# Reading the interface between a nanobody and a Rhodospirillales protein

The surface this nanobody covers combines strands, helical turns and a proline-containing loop, offering both nonpolar patches and exposed backbone. It belongs to a dinitrogenase iron-molybdenum cofactor biosynthesis domain-containing protein from Rhodospirillales, and the sequence may be just one domain. Nothing here is measured: all structures and binding effects are computed.

Target: MRIAVSSNDGKQLCGHAGQARHWLIFEGEMGGRASQIDRLELAPQNVFHHHKDANGPHPLESVQALISKSAGEGFLRRMAKKGIDAKLTTERNAQKAADDYLAGRLKPPPVPGLMSLFCKLRDMFSEH

Starting nanobody: EVQLVESGGGLVQAGGSLRLSCVASGIDIAGNLHAWYRQPPGNERDWVATINVRGTDYADSVKGRFTVSRDNAKNTLYLQMNSLEPEDTATYYCWDAWKQIWGQGTLVTVSS

Predicted starting complex, target first:
């Protein structure tokens, strides 16, 4: 199976799957290890936010799974409609995220309340 | 070097059939997503058909008349076009999703 992981630097996950241009492509079997087989940079018109299904298939449409740091509800529904298992995670390392996905133990995304708290703490420090 | 080379275009009467080929080099078509597009004279490029590991999909205007397939041993994609209509006149392109590249195109002309 093939797994796409959003990553700007080729090592760490980046957020906002709908806006991401850079993707690492992993291949592996459930219960095994993931092997990176490619690195893909989406053309501007093929960033998910800009791509329309009426314009044809998306370059990543054939993957079985997709992992990112964050994504909107609309993006997740679009992936589910295409039969792509889209997961969000707090894991920062792309290789480990792919391995953990295959192992069935990928770290879940943060709860919304915790993200709000982190934003408030960051703003408090910036004021000082 | 990755290349896609289309062939099989030509002049055909309405109601006729053509089979287009797209030979890939420098890339393996097995298990990858590929698509056929067409560009009618003076118009934008429109999606026609897709083939990937999960199956095939077609634009409404060609559904039931066109069939996309591939031969992995020959590293070749096919588009079988049946019951051709004058509105099918276009330059036909194959497209590779992973490298986001196009072939040079092959012209299909359907006469009344």
């Amino acid at each position: 199976m093939r797994i796409a992981v959003s990553s700007n630097d080729g090592k760490q996950l980046c957020g906002h799957a709908g806006q991401a241009r850079h993707w690492l492509i992993f291949e592996g079997e459930m219960g095994g290890r993931a092997s990176q087989i490619d690195r893909l940079e989406l053309a501007p018109q093929n960033v998910f936010h800009h791509h329309k299904d009426a314009n044809g298939p998306h370059p990543l449409e054939s993957v079985q799974a997709l992992i990112s740091k964050s994504a909107g509800e609309g993006f997740l529904r679009r992936m589910a409609k295409k039969g792509i298992d889209a997961k969000l995670t707090t894991e920062r390392n792309a290789q480990k995220a792919a391995d953990d996905y295959l192992a069935g133990r990928l770290k879940p995304p943060p709860v919304p309340g915790l993200m709000s708290l982190f934003c408030k703490l960051r703003d408090m420090f910036s004021e000082h | 070097e990755v290349q896609l080379v289309e062939s099989g275009g030509g002049l055909v009467q309405a109601g006729g059939s053509l089979r287009l080929s797209c030979v890939a080099s420098g890339i393996d078509i097995a298990g990858n997503l590929h698509a056929w597009y067409r560009q009618p004279p003076g118009n934008e490029r429109d999606w026609v058909a897709t083939i990937n590991v999960r199956g095939t999909d077609y634009a409404d205007s060609v559904k039931g008349r066109f069939t996309v397939s591939r031969d992995n041993a020959k590293n070749t994609l096919y588009l079988q076009m049946n019951s051709l209509e004058p509105e099918d006149t276009a330059t036909y392109y194959c497209w590779d999703a992973w490298k986001q590249i196009w072939g040079q195109g092959t012209l299909v002309t359907v006469s009344s």

Numbering is sequential along each chain rather than following an antibody scheme. Mutations are always in the binder, and each candidate is built on the running best.

## 1. H34L and N52T

Neither His34 in CDR1 nor Asn52 in CDR2 has a stable target contact. It seems that this pair, placed in the running best, is unfavorable to predicted binding. No reliable pose emerges, and the contacts do not explain why. The starting design stays.

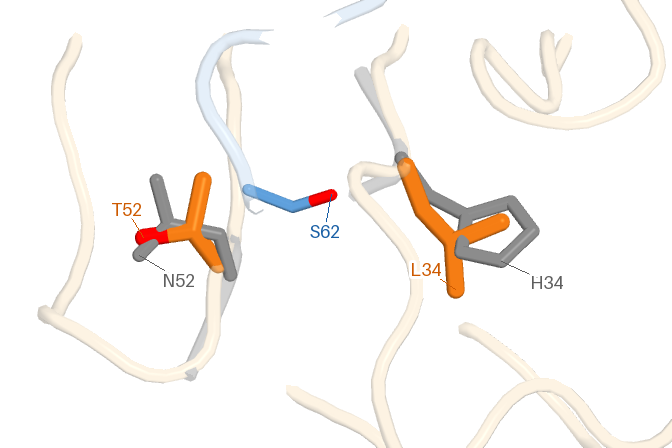
N52T and H34L near target Ser62, with old side chains gray, new ones orange and target residues blue. Dashes in these pictures mark polar contacts in a single prediction; the text counts only contacts that most of the models share.

## 2. N32K and T50I

Asn32 in CDR1 hydrogen-bonds to target Arg2, while Thr50 in CDR2 rests against target Pro57. The pair seems to diminish predicted affinity sharply, leaves placement uncertain and is dropped. Lysine could repel the arginine, or isoleucine could crowd the proline.

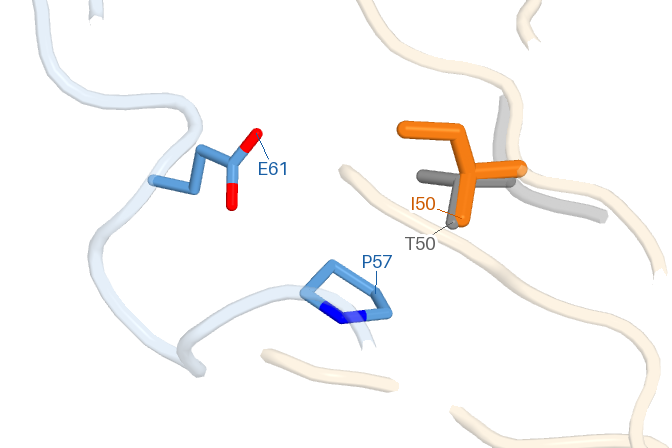
T50I beside target Pro57 and Glu61.

## 3. T50F and N52L

These replace Thr50, on target Pro57, and the noncontacting Asn52. Relative to the running best, the modelled variant probably binds worse, so it is set aside. Its pose is unresolved, though a phenyl ring may be too large for threonine's space.

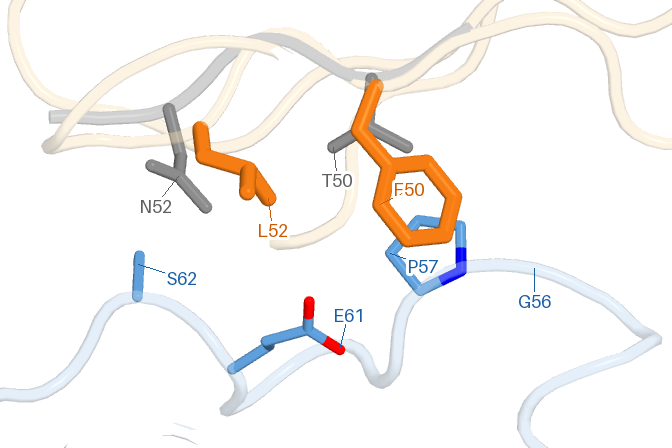
T50F and N52L overlaid near target Gly56, Pro57, Glu61 and Ser62.

## 4. R54G and A97G

Arg54 in CDR2 hydrogen-bonds to the backbone of target Glu61 and Val63, and Ala97 in CDR3 sits on target Pro59. Against the running best, this variant wins on predicted affinity by a wide margin, and both mutations carry forward.

Gly54 only grazes target Lys82, and Gly97 target Ser62. Binder Asn52 now bonds to the target's Glu61 backbone and binder Trp98 reaches target Ile37, while binder Trp95 leaves target Pro59. Removing side chains may let the loops settle differently, but neither glycine can take sole credit.

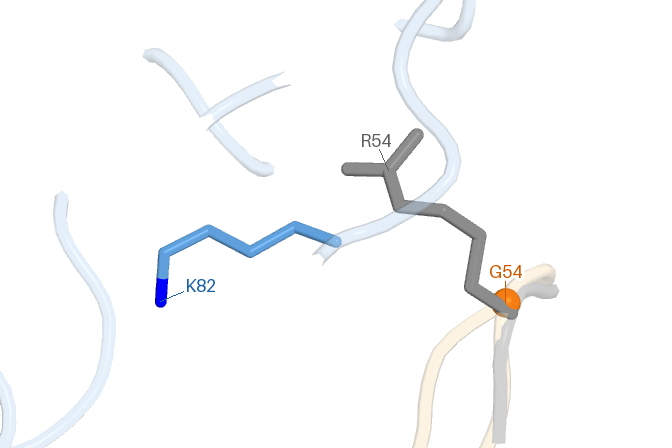
R54G near target Lys82, with the two binders overlaid.

## 5. A35I and W98V

Ala35 in CDR1 brushes target Pro57, and Trp98 in CDR3 covers target Arg2, Ile25 and Ile37. It seems that these mutations are strongly unfavorable to predicted binding, and neither is kept. No dependable pose results. Isoleucine may overfill alanine's space, or valine may be too short for the strand surface.

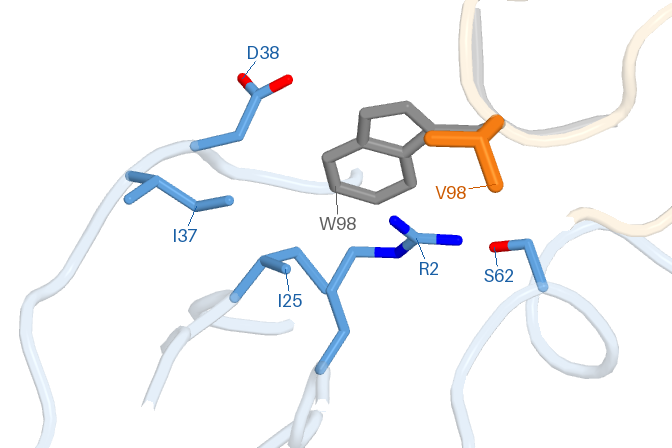
W98V overlaid near target Arg2, Ile25, Ile37 and Asp38.

## 6. L33F, N52T and V53I

Leu33 in CDR1 lies against target Pro57, Glu61 and Ser62. Asn52 bonds to the target's Glu61 backbone, and Val53 in CDR2 skims target Gln64. The trio seems to diminish computed affinity greatly and is discarded. With no clear pose, crowding by the rigid phenylalanine is only a guess.

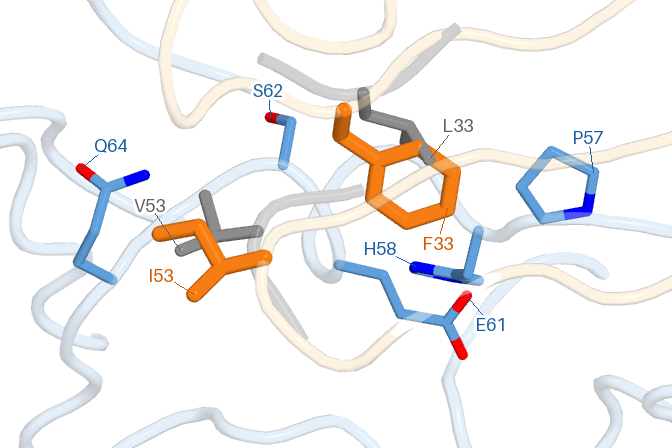
L33F and V53I near target Pro57, Glu61, Ser62 and Gln64.

## 7. N32V, L33G and N52D

Asn32 bonds to target Arg2, Leu33 covers the target's Pro57 patch, and Asn52 bonds to its Glu61 backbone. Relative to the running best, this candidate is expected to bind far worse and goes no further. Placement is uncertain, but valine has no hydrogen-bonding side chain, glycine removes packing, and aspartate could repel the glutamate.

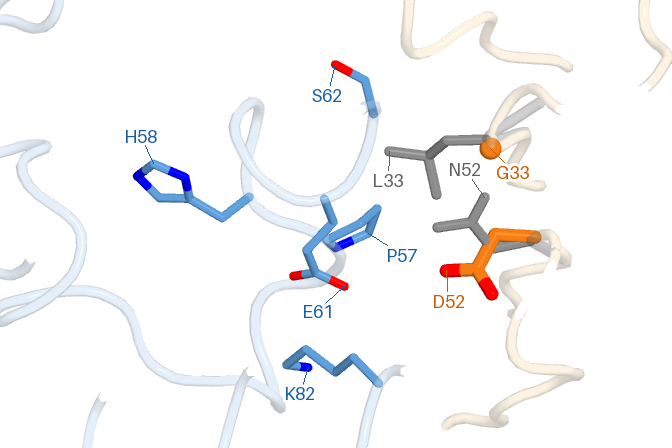
L33G and N52D overlaid near target Pro57, Glu61 and Ser62.

## 8. N52S and G54R

Asn52 holds the target's Glu61 backbone, while Gly54 lightly meets target Lys82. Against the running best, this variant loses heavily on predicted affinity and is not adopted.

Ser52 has no lasting contact, while Arg54 bonds to the backbone of target Glu61, Val63 and Lys82. Binder Trp98 trades target Ile37 for a hydrogen bond to target Asp38, and binder Leu33 shifts from target Ser62 to Pro59. The rearranged packing may fit less well despite the new bonds.

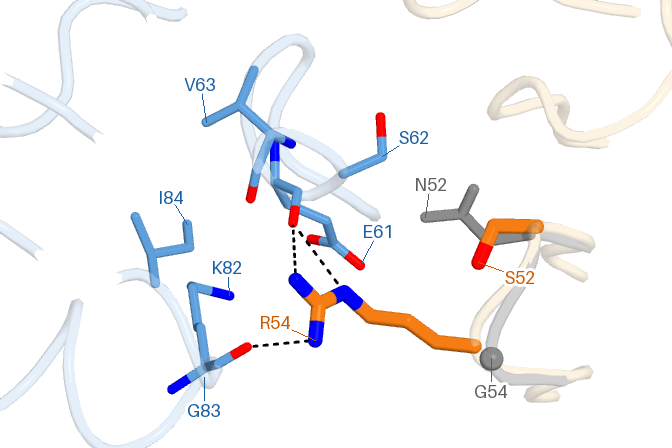
G54R and N52S near target Glu61, Val63 and Lys82, with the two binders overlaid.

## 9. N52S, G54R and W98L

The same CDR2 mutations now come with a replacement for Trp98, which covers target Arg2, Ile25 and Ile37. It seems that this set is favorable to predicted binding, and it becomes the running best.

Ser52 again lacks a contact, and Arg54 makes the same backbone bonds while also touching target Gly83. Leu98 nestles against target Ile25 and Ser62, bonding to the serine through its own backbone. Binder Tyr37 bonds to the target's Asn55 backbone, binder Trp95 regains target Pro59, and binder Lys99 meets target Asp38.

Only W98L separates this from candidate 8, so leucine makes the difference in this background. Its smaller side chain plausibly lets CDR3 sit closer.

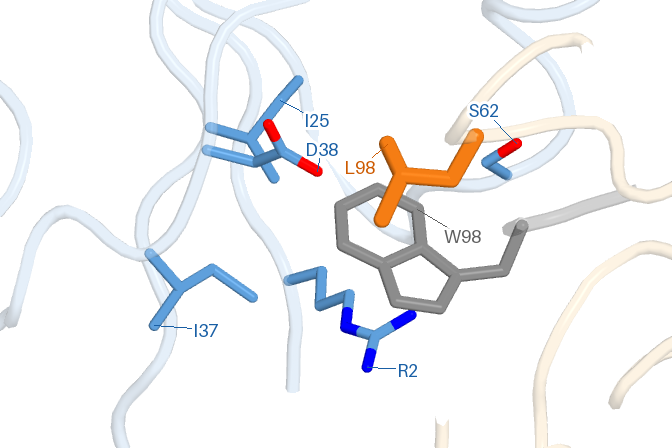
W98L near target Arg2, Ile25, Asp38 and Ser62.

## 10. L33I, A35V and L98Y

Leu33 and Ala35 both contact target Pro57, while Leu98 engages target Ile25 and Ser62. These mutations seem to diminish predicted affinity severely and are dropped. The model finds no convincing pose. Branching next to the backbone at 33 and 35, or the ring at 98, could obstruct packing.

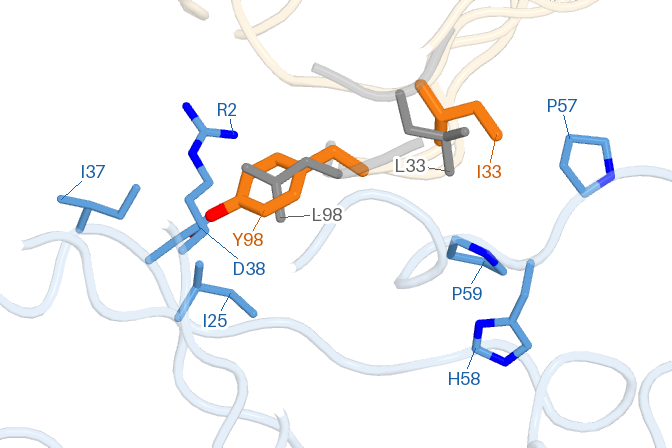
L98Y and L33I near target Ile25, Asp38, Pro57 and Pro59.

## 11. G97T and L98R

Gly97 lightly touches target Leu40, Pro59 and Ser62, and Leu98 lies on target Ile25 and Ser62. Relative to the running best, the modelled variant probably binds much worse and is rejected. Its pose is indeterminate. Threonine may lack room, and arginine brings positive charge toward target Arg2.

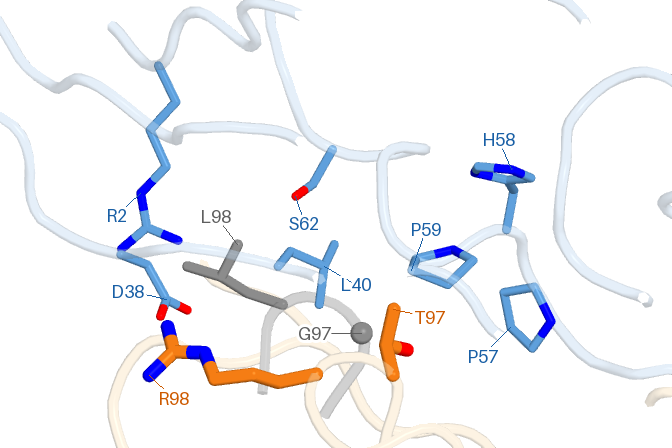
L98R and G97T near target Arg2, Leu40, Pro59 and Ser62.

## 12. V53L, W95Y and L98W

Val53 grazes target Gln64, Trp95 in CDR3 spans target Pro57 and Pro59, and Leu98 meets target Ile25 and Ser62. Against the running best, this variant loses substantially on computed affinity and is left behind. No pose is trustworthy, but restoring Trp98 beside Ser52 and Arg54 may repeat candidate 8's problem.

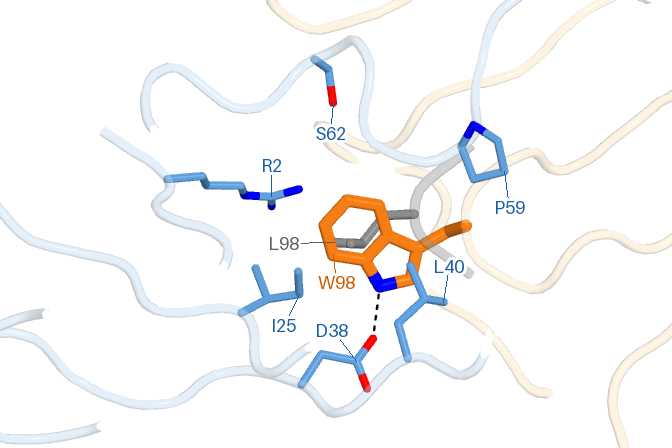
L98W near target Arg2, Ile25, Asp38 and Ser62.

## 13. T50D, G97K and L98F

Thr50 rests on target Pro57, Gly97 skirts target Pro59, and Leu98 contacts target Ile25 and Ser62. It seems that this combination is highly unfavorable to predicted binding, so the running best stands. Placement is unclear. Burying charge beside the prolines could be costly, as could another aromatic at 98.

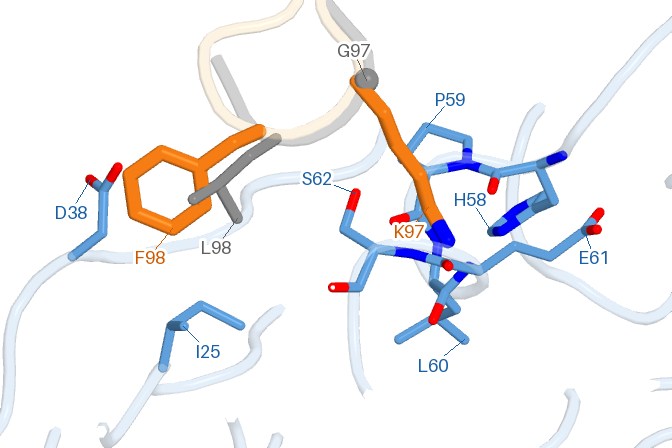
L98F and G97K overlaid near target Ile25, Pro59 and Ser62.

## 14. D28T, H34V and L98W

Asp28 and His34 in CDR1 make no consistent target contact, whereas Leu98 holds target Ile25 and Ser62. The set seems to diminish modelled affinity markedly and is not kept.

Thr28 and Val34 make no stable contacts either. Trp98 covers target Arg2 and Ile25 and bonds to target Asp38, but the Ser62 bond disappears. Binder Lys99 loses target Asp38, and binder Gln100 exchanges target Leu40 for a bond to target Asn46. The indole may displace CDR3, although the CDR1 mutations could contribute.

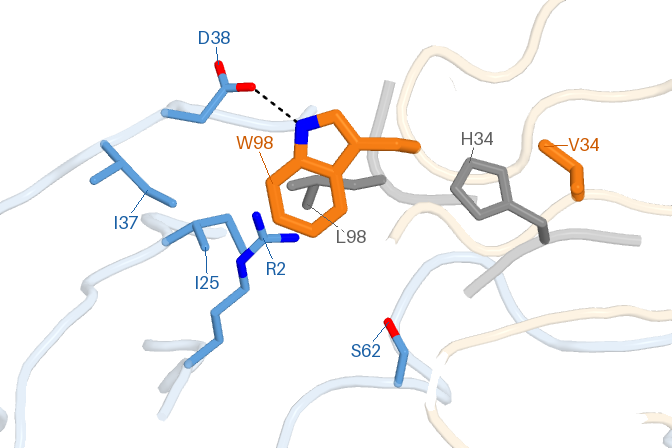
L98W and H34V with target Arg2, Ile25, Asp38 and Ser62.

## 15. N32W, L33Y and T50F

Asn32 bonds to target Arg2, while Leu33 and Thr50 share target Pro57. Relative to the running best, this candidate is predicted to bind far worse and is discarded. It has no settled pose, perhaps because the aromatic rings overfill a snug interface.

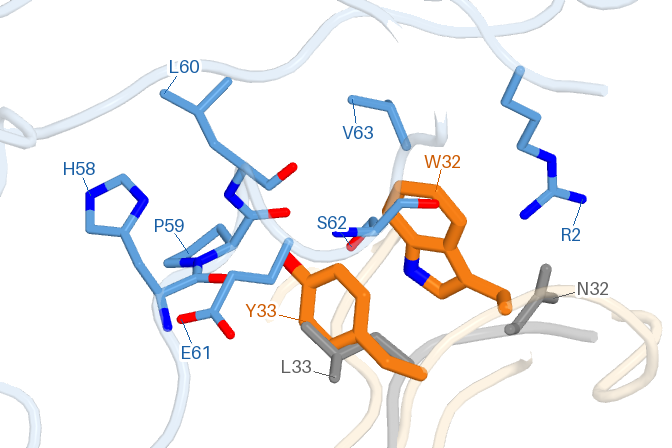
L33Y and N32W overlaid near target Arg2, Glu61 and Ser62.

## 16. N32Y and L33H

Again the mutations replace Asn32, partner of target Arg2, and Leu33, on target Pro57, Glu61 and Ser62. Against the running best, the variant loses badly on expected affinity and is dropped. The pose is again uncertain, this time with Thr50 intact, suggesting that these CDR1 positions are sensitive on their own.

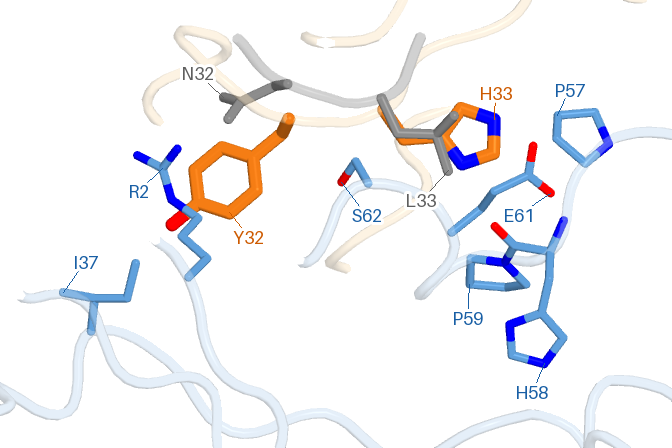
L33H and N32Y near target Arg2, Pro57, Glu61 and Ser62.

## 17. N32E, G97V and Q100V

Asn32 bonds to target Arg2, and Gly97 skims target Leu40, Pro59 and Ser62. Gln100 in CDR3 lies on target Leu40 and Pro59 and bonds to the target's Glu41 backbone. It seems that this trio is very unfavorable to predicted binding, and it is not retained.

No reliable pose appears. Glutamate might pair with the arginine, but valine could crowd position 97 and cannot replace glutamine's amide.

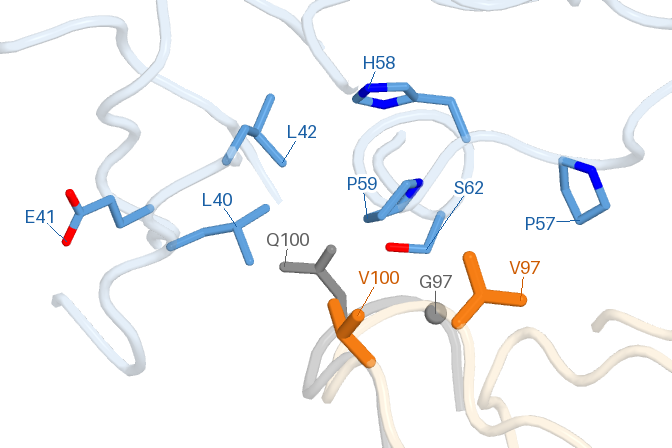
Q100V and G97V near target Leu40, Glu41, Pro59 and Ser62.

## 18. D28N and H34L

Neither Asp28 nor His34 has a persistent target contact. This pair seems to enhance predicted affinity and becomes the running best.

The replacements make no steady contact either, so the interface does not explain the gain. Removing a charge or altering CDR1 support might help indirectly. H34L also appears in the unsuccessful candidate 1, so its effect may depend on context.

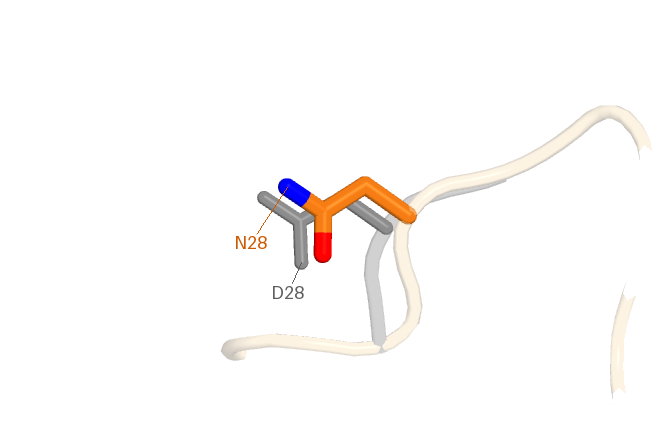
D28N, with no target residue close enough to draw.

## 19. R54H and W95N

Arg54 bonds to the backbone of target Glu61, Val63 and Lys82 and touches target Gly83. Trp95 covers target Pro57 and Pro59. Relative to the running best, the modelled variant probably binds much worse and is rejected.

His54 keeps the bonds to target Val63 and Lys82 and meets target Gln64 and Ile84, but loses Glu61. Asn95 has no stable contact. Binder Tyr37 and Leu98 lose their hydrogen bonds, and binder Gln100 leaves target Leu40. Removing the broad indole may loosen the whole interface, though the two mutations cannot be separated.

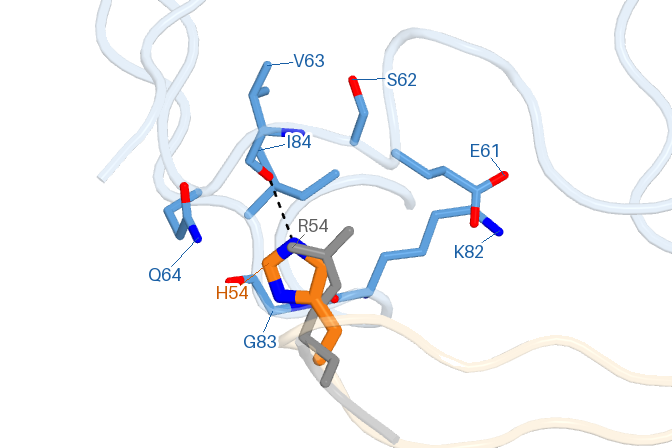
R54H near target Glu61, Val63, Gln64 and Lys82.

## What the predictions favor on this target

The best design is candidate 18, carrying D28N, H34L, N52S, A97G and W98L. It has a confidently modelled interface and is predicted to bind far better than the start.

Final nanobody: EVQLVESGGGLVQAGGSLRLSCVASGINIAGNLLAWYRQPPGNERDWVATISVRGTDYADSVKGRFTVSRDNAKNTLYLQMNSLEPEDTATYYCWDGLKQIWGQGTLVTVSS

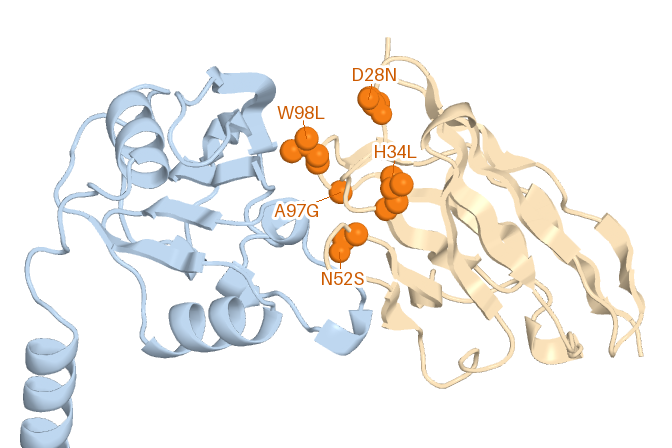
The final complex, with the target pale blue, the binder pale orange and changed side chains as orange spheres.

The predictions favor close packing around the target's Pro57 and Pro59. The binder supplies broad aromatics at Trp95 and framework Trp47, an aliphatic Leu33, and compact Ala35 and Thr50. In CDR3 they favor glycine at 97 and, alongside Ser52 and Arg54, leucine over tryptophan at 98, facing target Ile25 and Ser62.

Polar side chains surround this center. Binder Asn32 bonds to target Arg2, and binder Lys99 forms a salt bridge with target Asp38. Binder Tyr37, Arg54 and Gln100 reach exposed target backbone, although candidate 4 shows that Arg54 is not indispensable.

The predictions argue against adding bulk or charge at binder positions 32, 33, 50, 97 and 98, enlarging Ala35, or shrinking Trp95. Because these mutations come in combinations, most of those cautions remain inferences.